The target is the ribonuclease P protein component from Bacteroidales.

Target sequence: MTPPQGHTLTKEERLCGKTTVSALISSGKWGTTPHLRFCWAAGRDTGLNRLMVSVPKKFFKRAVKRNLLKRRLRESYRLQKELLAATGVDLLLAYSHPEVADSAVLFAEVTEILQRISAKLAAE

Starting binder: QSAAERILALLEKAMTASKEEQDRIFDEVAKIYFANAPPSRIDGITEKMFREFLYYHVGDEIWNQ

The two are predicted to dock like this:
Amino acid sequence: MTPPQGHTLTKEERLCGKTTVSALISSGKWGTTPHLRFCWAAGRDTGLNRLMVSVPKKFFKRAVKRNLLKRRLRESYRLQKELLAATGVDLLLAYSHPEVADSAVLFAEVTEILQRISAKLAAE
Amino acid sequence: QSAAERILALLEKAMTASKEEQDRIFDEVAKIYFANAPPSRIDGITEKMFREFLYYHVGDEIWNQ
Repeated sequence: MTPPQGHTLTKEERLCGKTTVSALISSGKWGTTPHLRFCWAAGRDTGLNRLMVSVPKKFFKRAVKRNLLKRRLRESYRLQKELLAATGVDLLLAYSHPEVADSAVLFAEVTEILQRISAKLAAE
Repeated sequence: QSAAERILALLEKAMTASKEEQDRIFDEVAKIYFANAPPSRIDGITEKMFREFLYYHVGDEIWNQ
């Protein structure tokens, strides 16, 4: 029997908690794409990569739009998370545009983000 | 004390501060971060974008929502 694999995003793959986020911000690396700002850190030495997504109330006062964008970001990551080796990378994706981007646009931007992180890990 | 340690200490204070004081602390964090980060750590992000992230994502959503 094969356990659920590949494109599942489990609870253990969630980055959460104020202290964890503060550690990421204090020493993490930053980048941008047209709709996203992202921060990442490597070197927890073990285990699963973790993801947090954030969509600001400033641009999206209705929760429906914020939840839609969060779902699109999580799905985009989930479907291509194998682009990034499971070495304990923490990643925060912050939606940073006043308009709702469609799934294909966000998928492409998340592809770029994961490839940029993977390249930096290989160079280090 | 390294810049990362200074930033972490400020963020810990900000977690329990009023919104006004939280935003002042976020401004200080951004100044320290951009004064000390090598270019490779801030790939394409401006100090203004970083401040907006702290205000609108960290303060408004992640910590206080």

All structures and binding outcomes here are computed predictions, not measurements.

## Mutant 1: Y33W/F50R/L54M

Binder Tyr33 hydrogen-bonds to target Trp30 and the Gly28 backbone. Tyr33 and Phe50 both lean on that tryptophan, while Leu54 touches target Ile25.

Together, these mutations are predicted to be highly detrimental to binding, so the starting design remains the template. No reliable pose emerges. Putting a charged arginine into an aromatic cluster is a plausible cause, but the three effects cannot be separated.

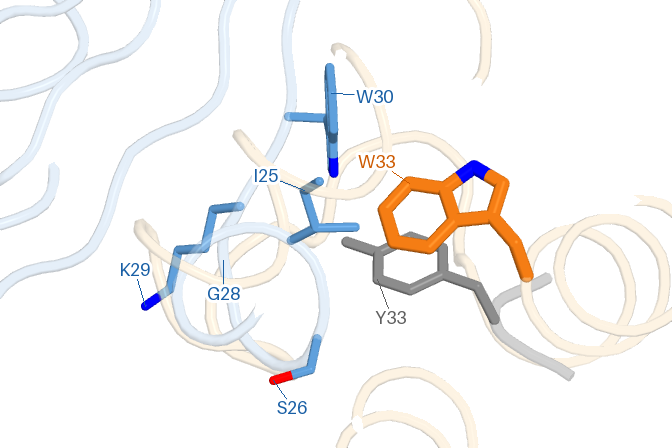
Y33W laid onto the earlier pose, with the old side chain gray, the new one orange, and target residues including Ile25, Gly28 and Trp30 blue. In every panel, a dashed line is a polar contact in that particular model; a bond that most other predictions lack is treated as absent in the text.

## Mutant 2: L8Q

Leu8, in the binder's first helix, rests against target Ser22.

With L8Q installed, the binder is expected to be equivalent, and the template stays. Gln8 only grazes target Ser22, Ala23 and Ser26. This mostly polar patch probably offers leucine little burial, so there is little to lose.

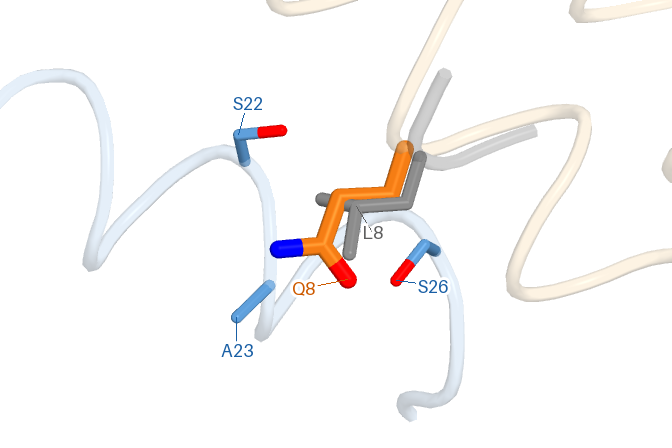
L8Q beside target Ser22, Ala23 and Ser26.

## Mutant 3: M15W/D43N/F53N

Binder Met15 touches target Lys18, Asp43 forms a salt bridge with target Arg116, and Phe53 sits among target Ile25, Trp30, Leu92 and Ala94.

Predicted target engagement is sharply reduced, and the mutant is dropped. There is no dependable pose to inspect. Extra bulk at 15, lost charge at 43 and lost hydrophobic surface at 53 could each contribute.

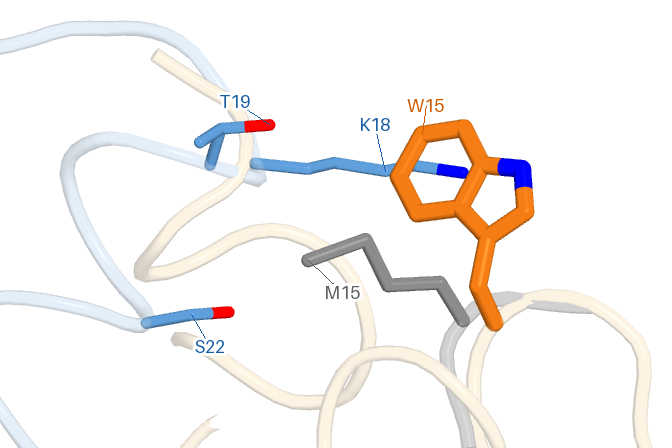
M15W laid onto the earlier pose, near target Lys18, Thr19 and Ser22.

## Mutant 4: H57V

His57, in the binder's third helix, hydrogen-bonds to target Ser54 and the Tyr95 backbone, and contacts target Val55, Pro56 and Ala94.

The H57V mutant is predicted to bind about as well as the template, which is retained. Val57 keeps only the Ala94 contact, and binder Glu61 loses its salt bridge to target Lys70. New packing elsewhere, including binder Phe53 against target Arg37, may compensate.

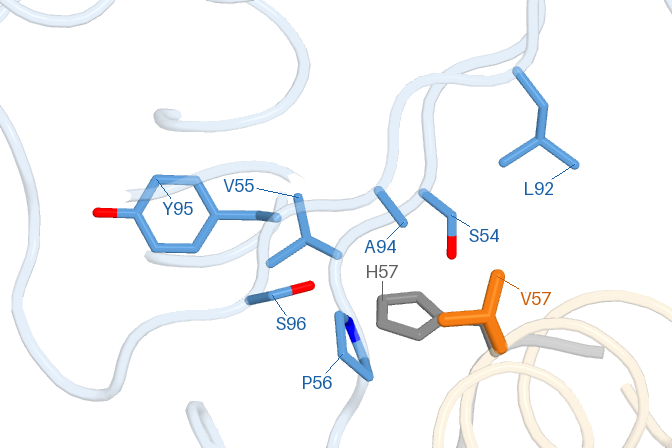
H57V among target Ser54, Val55, Pro56, Ala94 and Tyr95.

## Mutant 5: F50L/W63E/Q65W

Binder Phe50 lies against target Trp30. In the binder's tail, Trp63 holds target Lys18 through packing and a backbone hydrogen bond, while Gln65 has no lasting partner.

In predicted binding, this is a step backward and is not kept. Leu50 still reaches Trp30, but Glu63 hardly meets Lys18. Trp65 gains a backbone hydrogen bond with target Gly17 and covers target Lys18, Val21, Ile25 and Met52, while binder Leu54 and Val58 leave Ile25. The new contacts apparently fail to repay those lost.

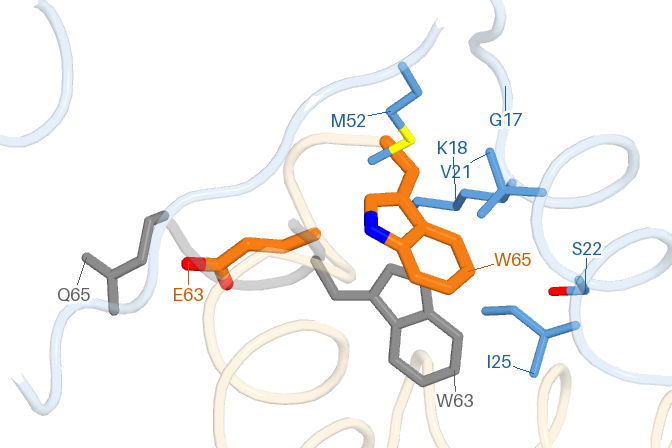
Q65W and W63E near target Gly17, Lys18, Val21, Ile25 and Met52, with the old binder laid onto the new pose.

## Mutant 6: L11H/Y33E/E61W

Binder Leu11 touches target Ser22 and Ile25, and Tyr33 engages target Gly28 and Trp30. Binder Glu61 hydrogen-bonds to target Ser54 and the Val55 backbone and pairs with Lys70.

The computed outcome against the template is a loss, so nothing carries forward. The pose shifts: His11 meets target Ile25 and Ser26, Glu33 merely brushes Ser26, and Trp61 lies on target Gly17, Lys18, Val21 and Met52. Giving up both the ring at 33 and the polar network at 61 is a likely cost.

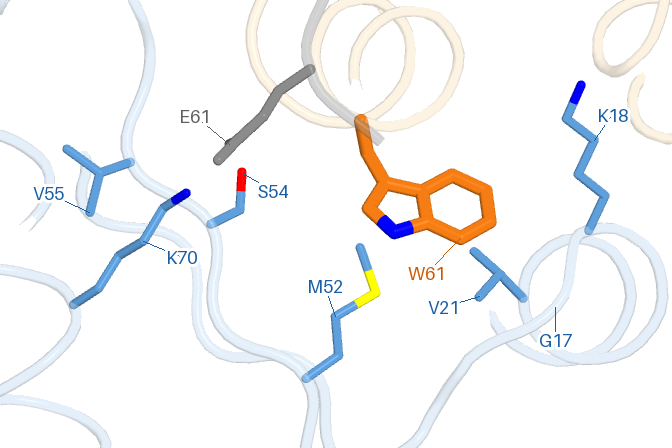
E61W with target Lys18, Val21, Met52, Ser54 and Lys70.

## Mutant 7: W63D

This mutation changes only binder Trp63, the partner of target Lys18.

W63D is predicted to be detrimental to binding, and Trp63 stays. Asp63 finds no stable contact, and binder Leu54 and Val58 again lose target Ile25. An acid near lysine sounds attractive, but neither acid tried here forms a salt bridge. The broad ring probably helps seat the tail against the lysine's aliphatic stem.

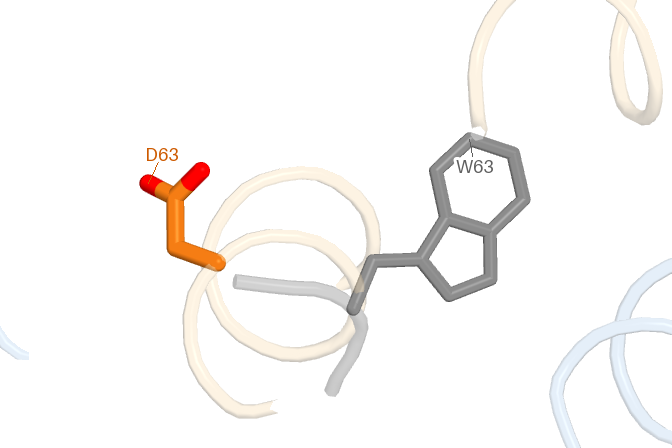
W63D, with the old binder laid onto the new pose.

## Mutant 8: F53N/Y56S

Binder Phe53 covers target Ile25, Trp30, Leu92 and Ala94, and Tyr56 lies along target Lys58.

With both mutations installed, predicted binding is about equal, and the template is unchanged. Asn53 touches Trp30 and hydrogen-bonds to target Arg37, while Ser56 only skims target Pro56 and Lys58. The polar bond may offset the lost packing, which suggests that F53N alone does not explain mutant 3.

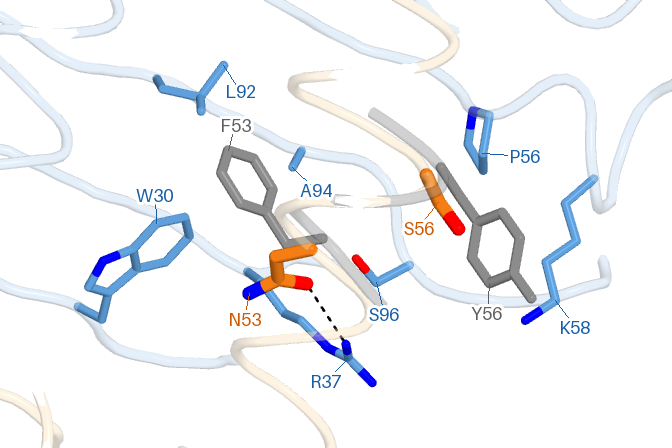
F53N and Y56S near target Trp30, Arg37, Pro56 and Lys58.

## Mutant 9: L8Q/E61D

Binder Leu8 contacts target Ser22, while Glu61 engages target Ser54, Val55 and Lys70.

Modelled engagement improves, and this becomes the template. Gln8 hydrogen-bonds to Ser22 and touches target Ala23, and binder Glu12 also bonds to Ser22. Asp61 has no persistent contact in this model. Since L8Q alone is neutral, E61D seems to matter, by itself or in combination, although its own contacts do not explain why.

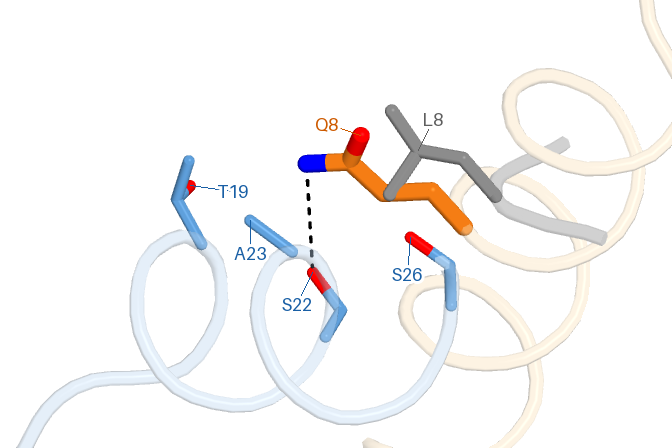
L8Q with target Thr19, Ser22, Ala23 and Ser26.

## Mutant 10: I45S/M49R/I62L

Binder Ile45 touches target Trp30, Met49 meets target Arg37 through packing and a backbone hydrogen bond, and Ile62 nestles against target Val21, Met52 and Ser54.

This mutant is expected to bind far less avidly than the template and is discarded. Without a trustworthy pose, the reasons are guesses: Arg49 may repel Arg37, serine may leave Trp30 uncovered, and leucine's different branching may fit poorly.

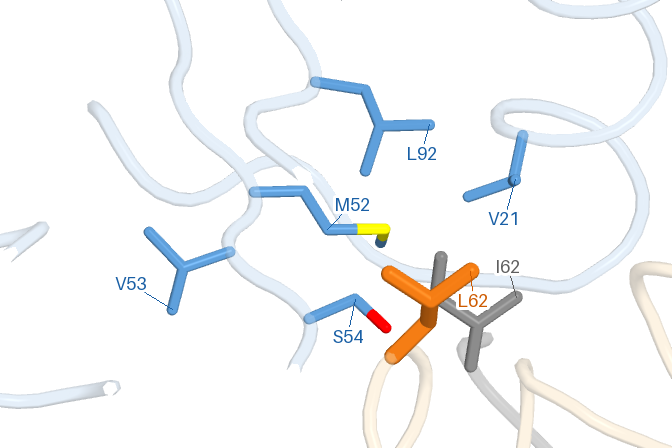
I62L near target Val21, Met52 and Ser54.

## Mutant 11: Y33F

In the current template, Tyr33 of the second helix makes just a hydrogen bond to target Trp30.

In terms of predicted binding, Y33F is an improvement and joins the template. Phe33 packs against Trp30. Binder Arg41 gains hydrogen bonds to the target backbone at Ser26 and Gly28, and binder Asp43 regains its bridge to target Arg116. Removing the hydroxyl probably frees the ring to settle against the tryptophan.

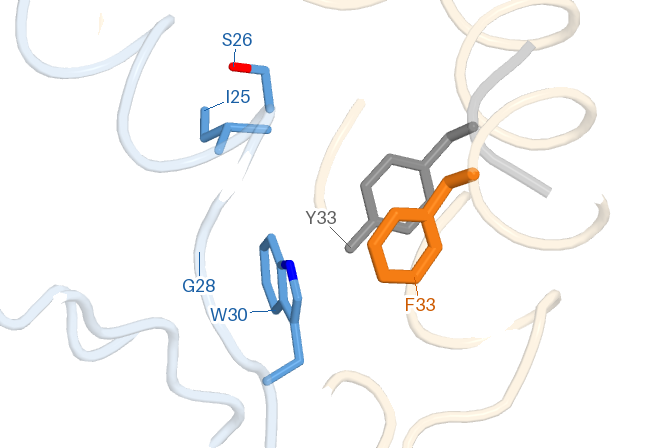
Y33F beside target Ile25, Ser26, Gly28 and Trp30.

## Mutant 12: D43L

Asp43, in a binder loop, now forms salt bridges with target Arg116 and Lys120.

The predicted outcome for D43L is a loss, so Asp43 remains. Leu43 makes only glancing contact with target Trp30 and Gly31. It appears to surrender the charge pairing without finding useful burial in return.

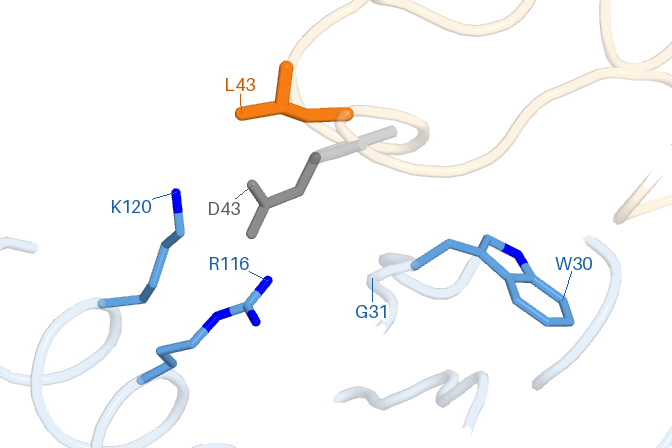
D43L with target Trp30, Gly31, Arg116 and Lys120.

## Mutant 13: I45M/M49A

Binder Ile45 rests on target Trp30 and Thr32, and Met49 on target Arg37.

The pair is predicted to be neutral for binding and is not adopted. Met45 keeps both partners and extends to Arg37, which Ala49 still touches. A long side chain at 49 seems dispensable, at least with methionine at 45.

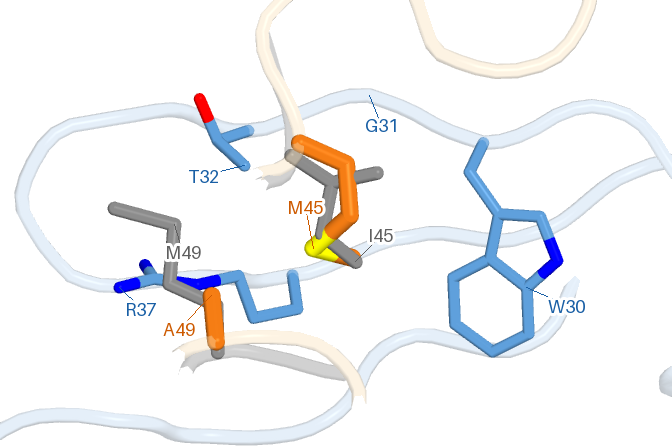
I45M and M49A near target Trp30, Thr32 and Arg37.

## Mutant 14: R41Q/M49Q/G59P

Binder Arg41 hydrogen-bonds to the target backbone at Ser26, Gly28 and Trp30, and touches target Ser27 and Lys29. Binder Met49 contacts target Arg37, while Gly59 has no regular target partner.

With these mutations, the binder is predicted to be superior and becomes the template. Gln41 bonds to the Ser27 and Gly28 backbone and keeps the main-chain pairing with Trp30. Gln49 stays on Arg37, and Pro59 remains off the target. Binder Gly44 gains backbone hydrogen bonds with target Thr32, although binder Asp43 loses its salt bridges. Better backbone pairing, less positive charge near a basic surface, or a loop stiffened by proline could each be responsible.

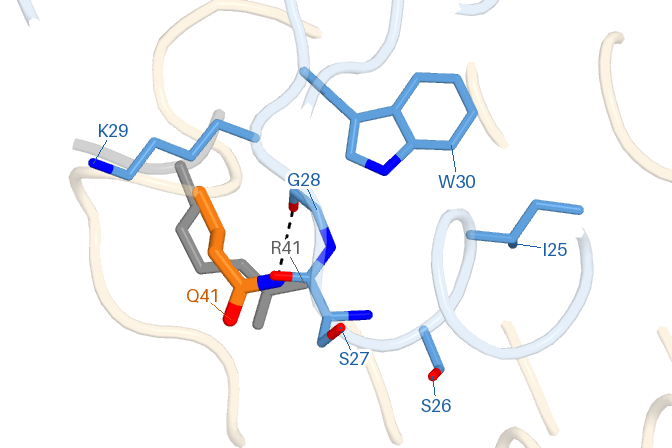
R41Q along target Ser26, Ser27, Gly28, Lys29 and Trp30.

## Mutant 15: A4S/Y56F

Binder Ala4 touches target Ser26, and Tyr56 both lies against and hydrogen-bonds to target Lys58.

Computed engagement is comparable to the template's, and neither mutation is kept. Ser4 reaches target Ser27 as well as Ser26, while Phe56 retains the packing without the hydrogen bond. That bond probably contributes little.

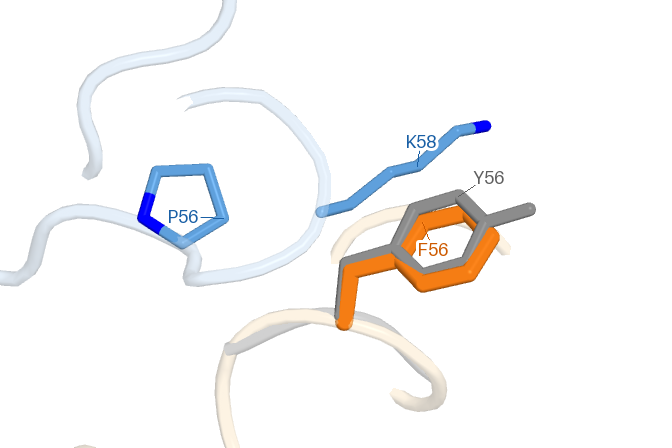
Y56F beside target Pro56 and Lys58.

## Mutant 16: A4N

Ala4, near the start of the binder's first helix, sits against target Ser26.

The A4N mutant is expected to bind much as the template does, so Ala4 stays. Like serine, Asn4 touches target Ser26 and Ser27 without a hydrogen bond, suggesting a tolerant position at the rim.

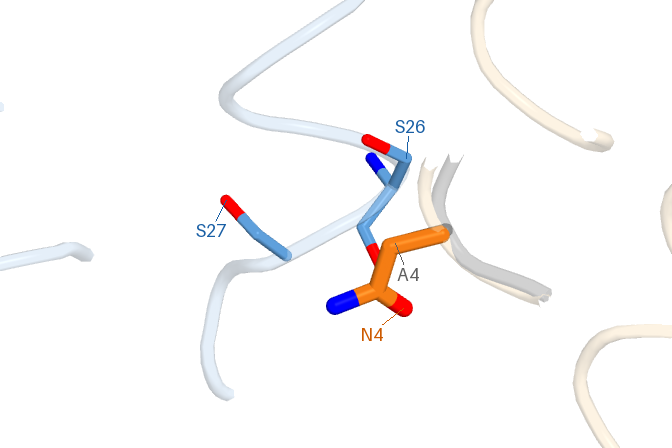
A4N beside target Ser26 and Ser27.

## The resulting design

The best design is mutant 14, which carries L8Q/Y33F/R41Q/M49Q/G59P/E61D. It is predicted to bind far better than the start, with a confidently modelled interface.

Final sequence: QSAAERIQALLEKAMTASKEEQDRIFDEVAKIFFANAPPSQIDGITEKQFREFLYYHVPDDIWNQ

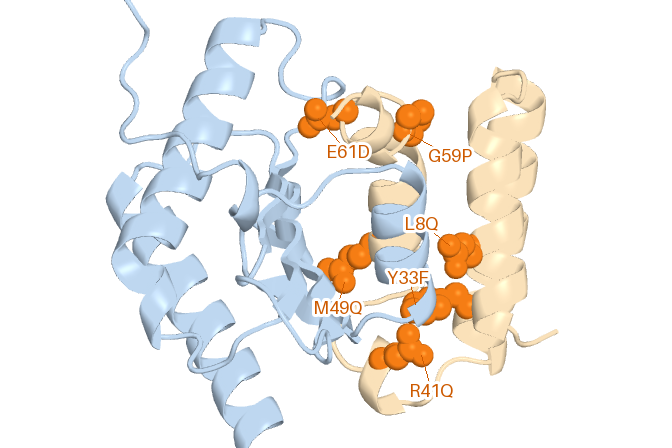
The whole final complex, with the target pale blue, the binder pale orange and side chains that differ from the start as orange spheres.

The predictions favor hydrophobic cover over target Ile25 and Trp30, supplied by binder Leu11, Phe33, Ile45, Phe50 and Phe53. Phenylalanine is preferred to tyrosine at 33, while 53 can accept an asparagine that bonds to target Arg37. In the tail, Ile62 covers target Val21 and Met52, and tryptophan at 63 suits target Lys18.

Around this core, the predictions favor neutral polar or acidic side chains: glutamine at binder positions 8, 41 and 49, and aspartate at 43 and 61. In the final model, Gln41 and Gly44 pair with the target backbone at Trp30 and Thr32, and Asp61 engages target Ser54, Val55 and Lys70. The glutamines, Asp61 and Pro59 are supported only in combinations. Binder positions 4, 56 and 57 tolerate the replacements tried.

The clearest things to avoid are an acid at binder position 63 and leucine at 43. Charged residues at 33 or 50, and arginine at 49 facing target Arg37, also look unfavorable, though that evidence comes only from mutants with several changes.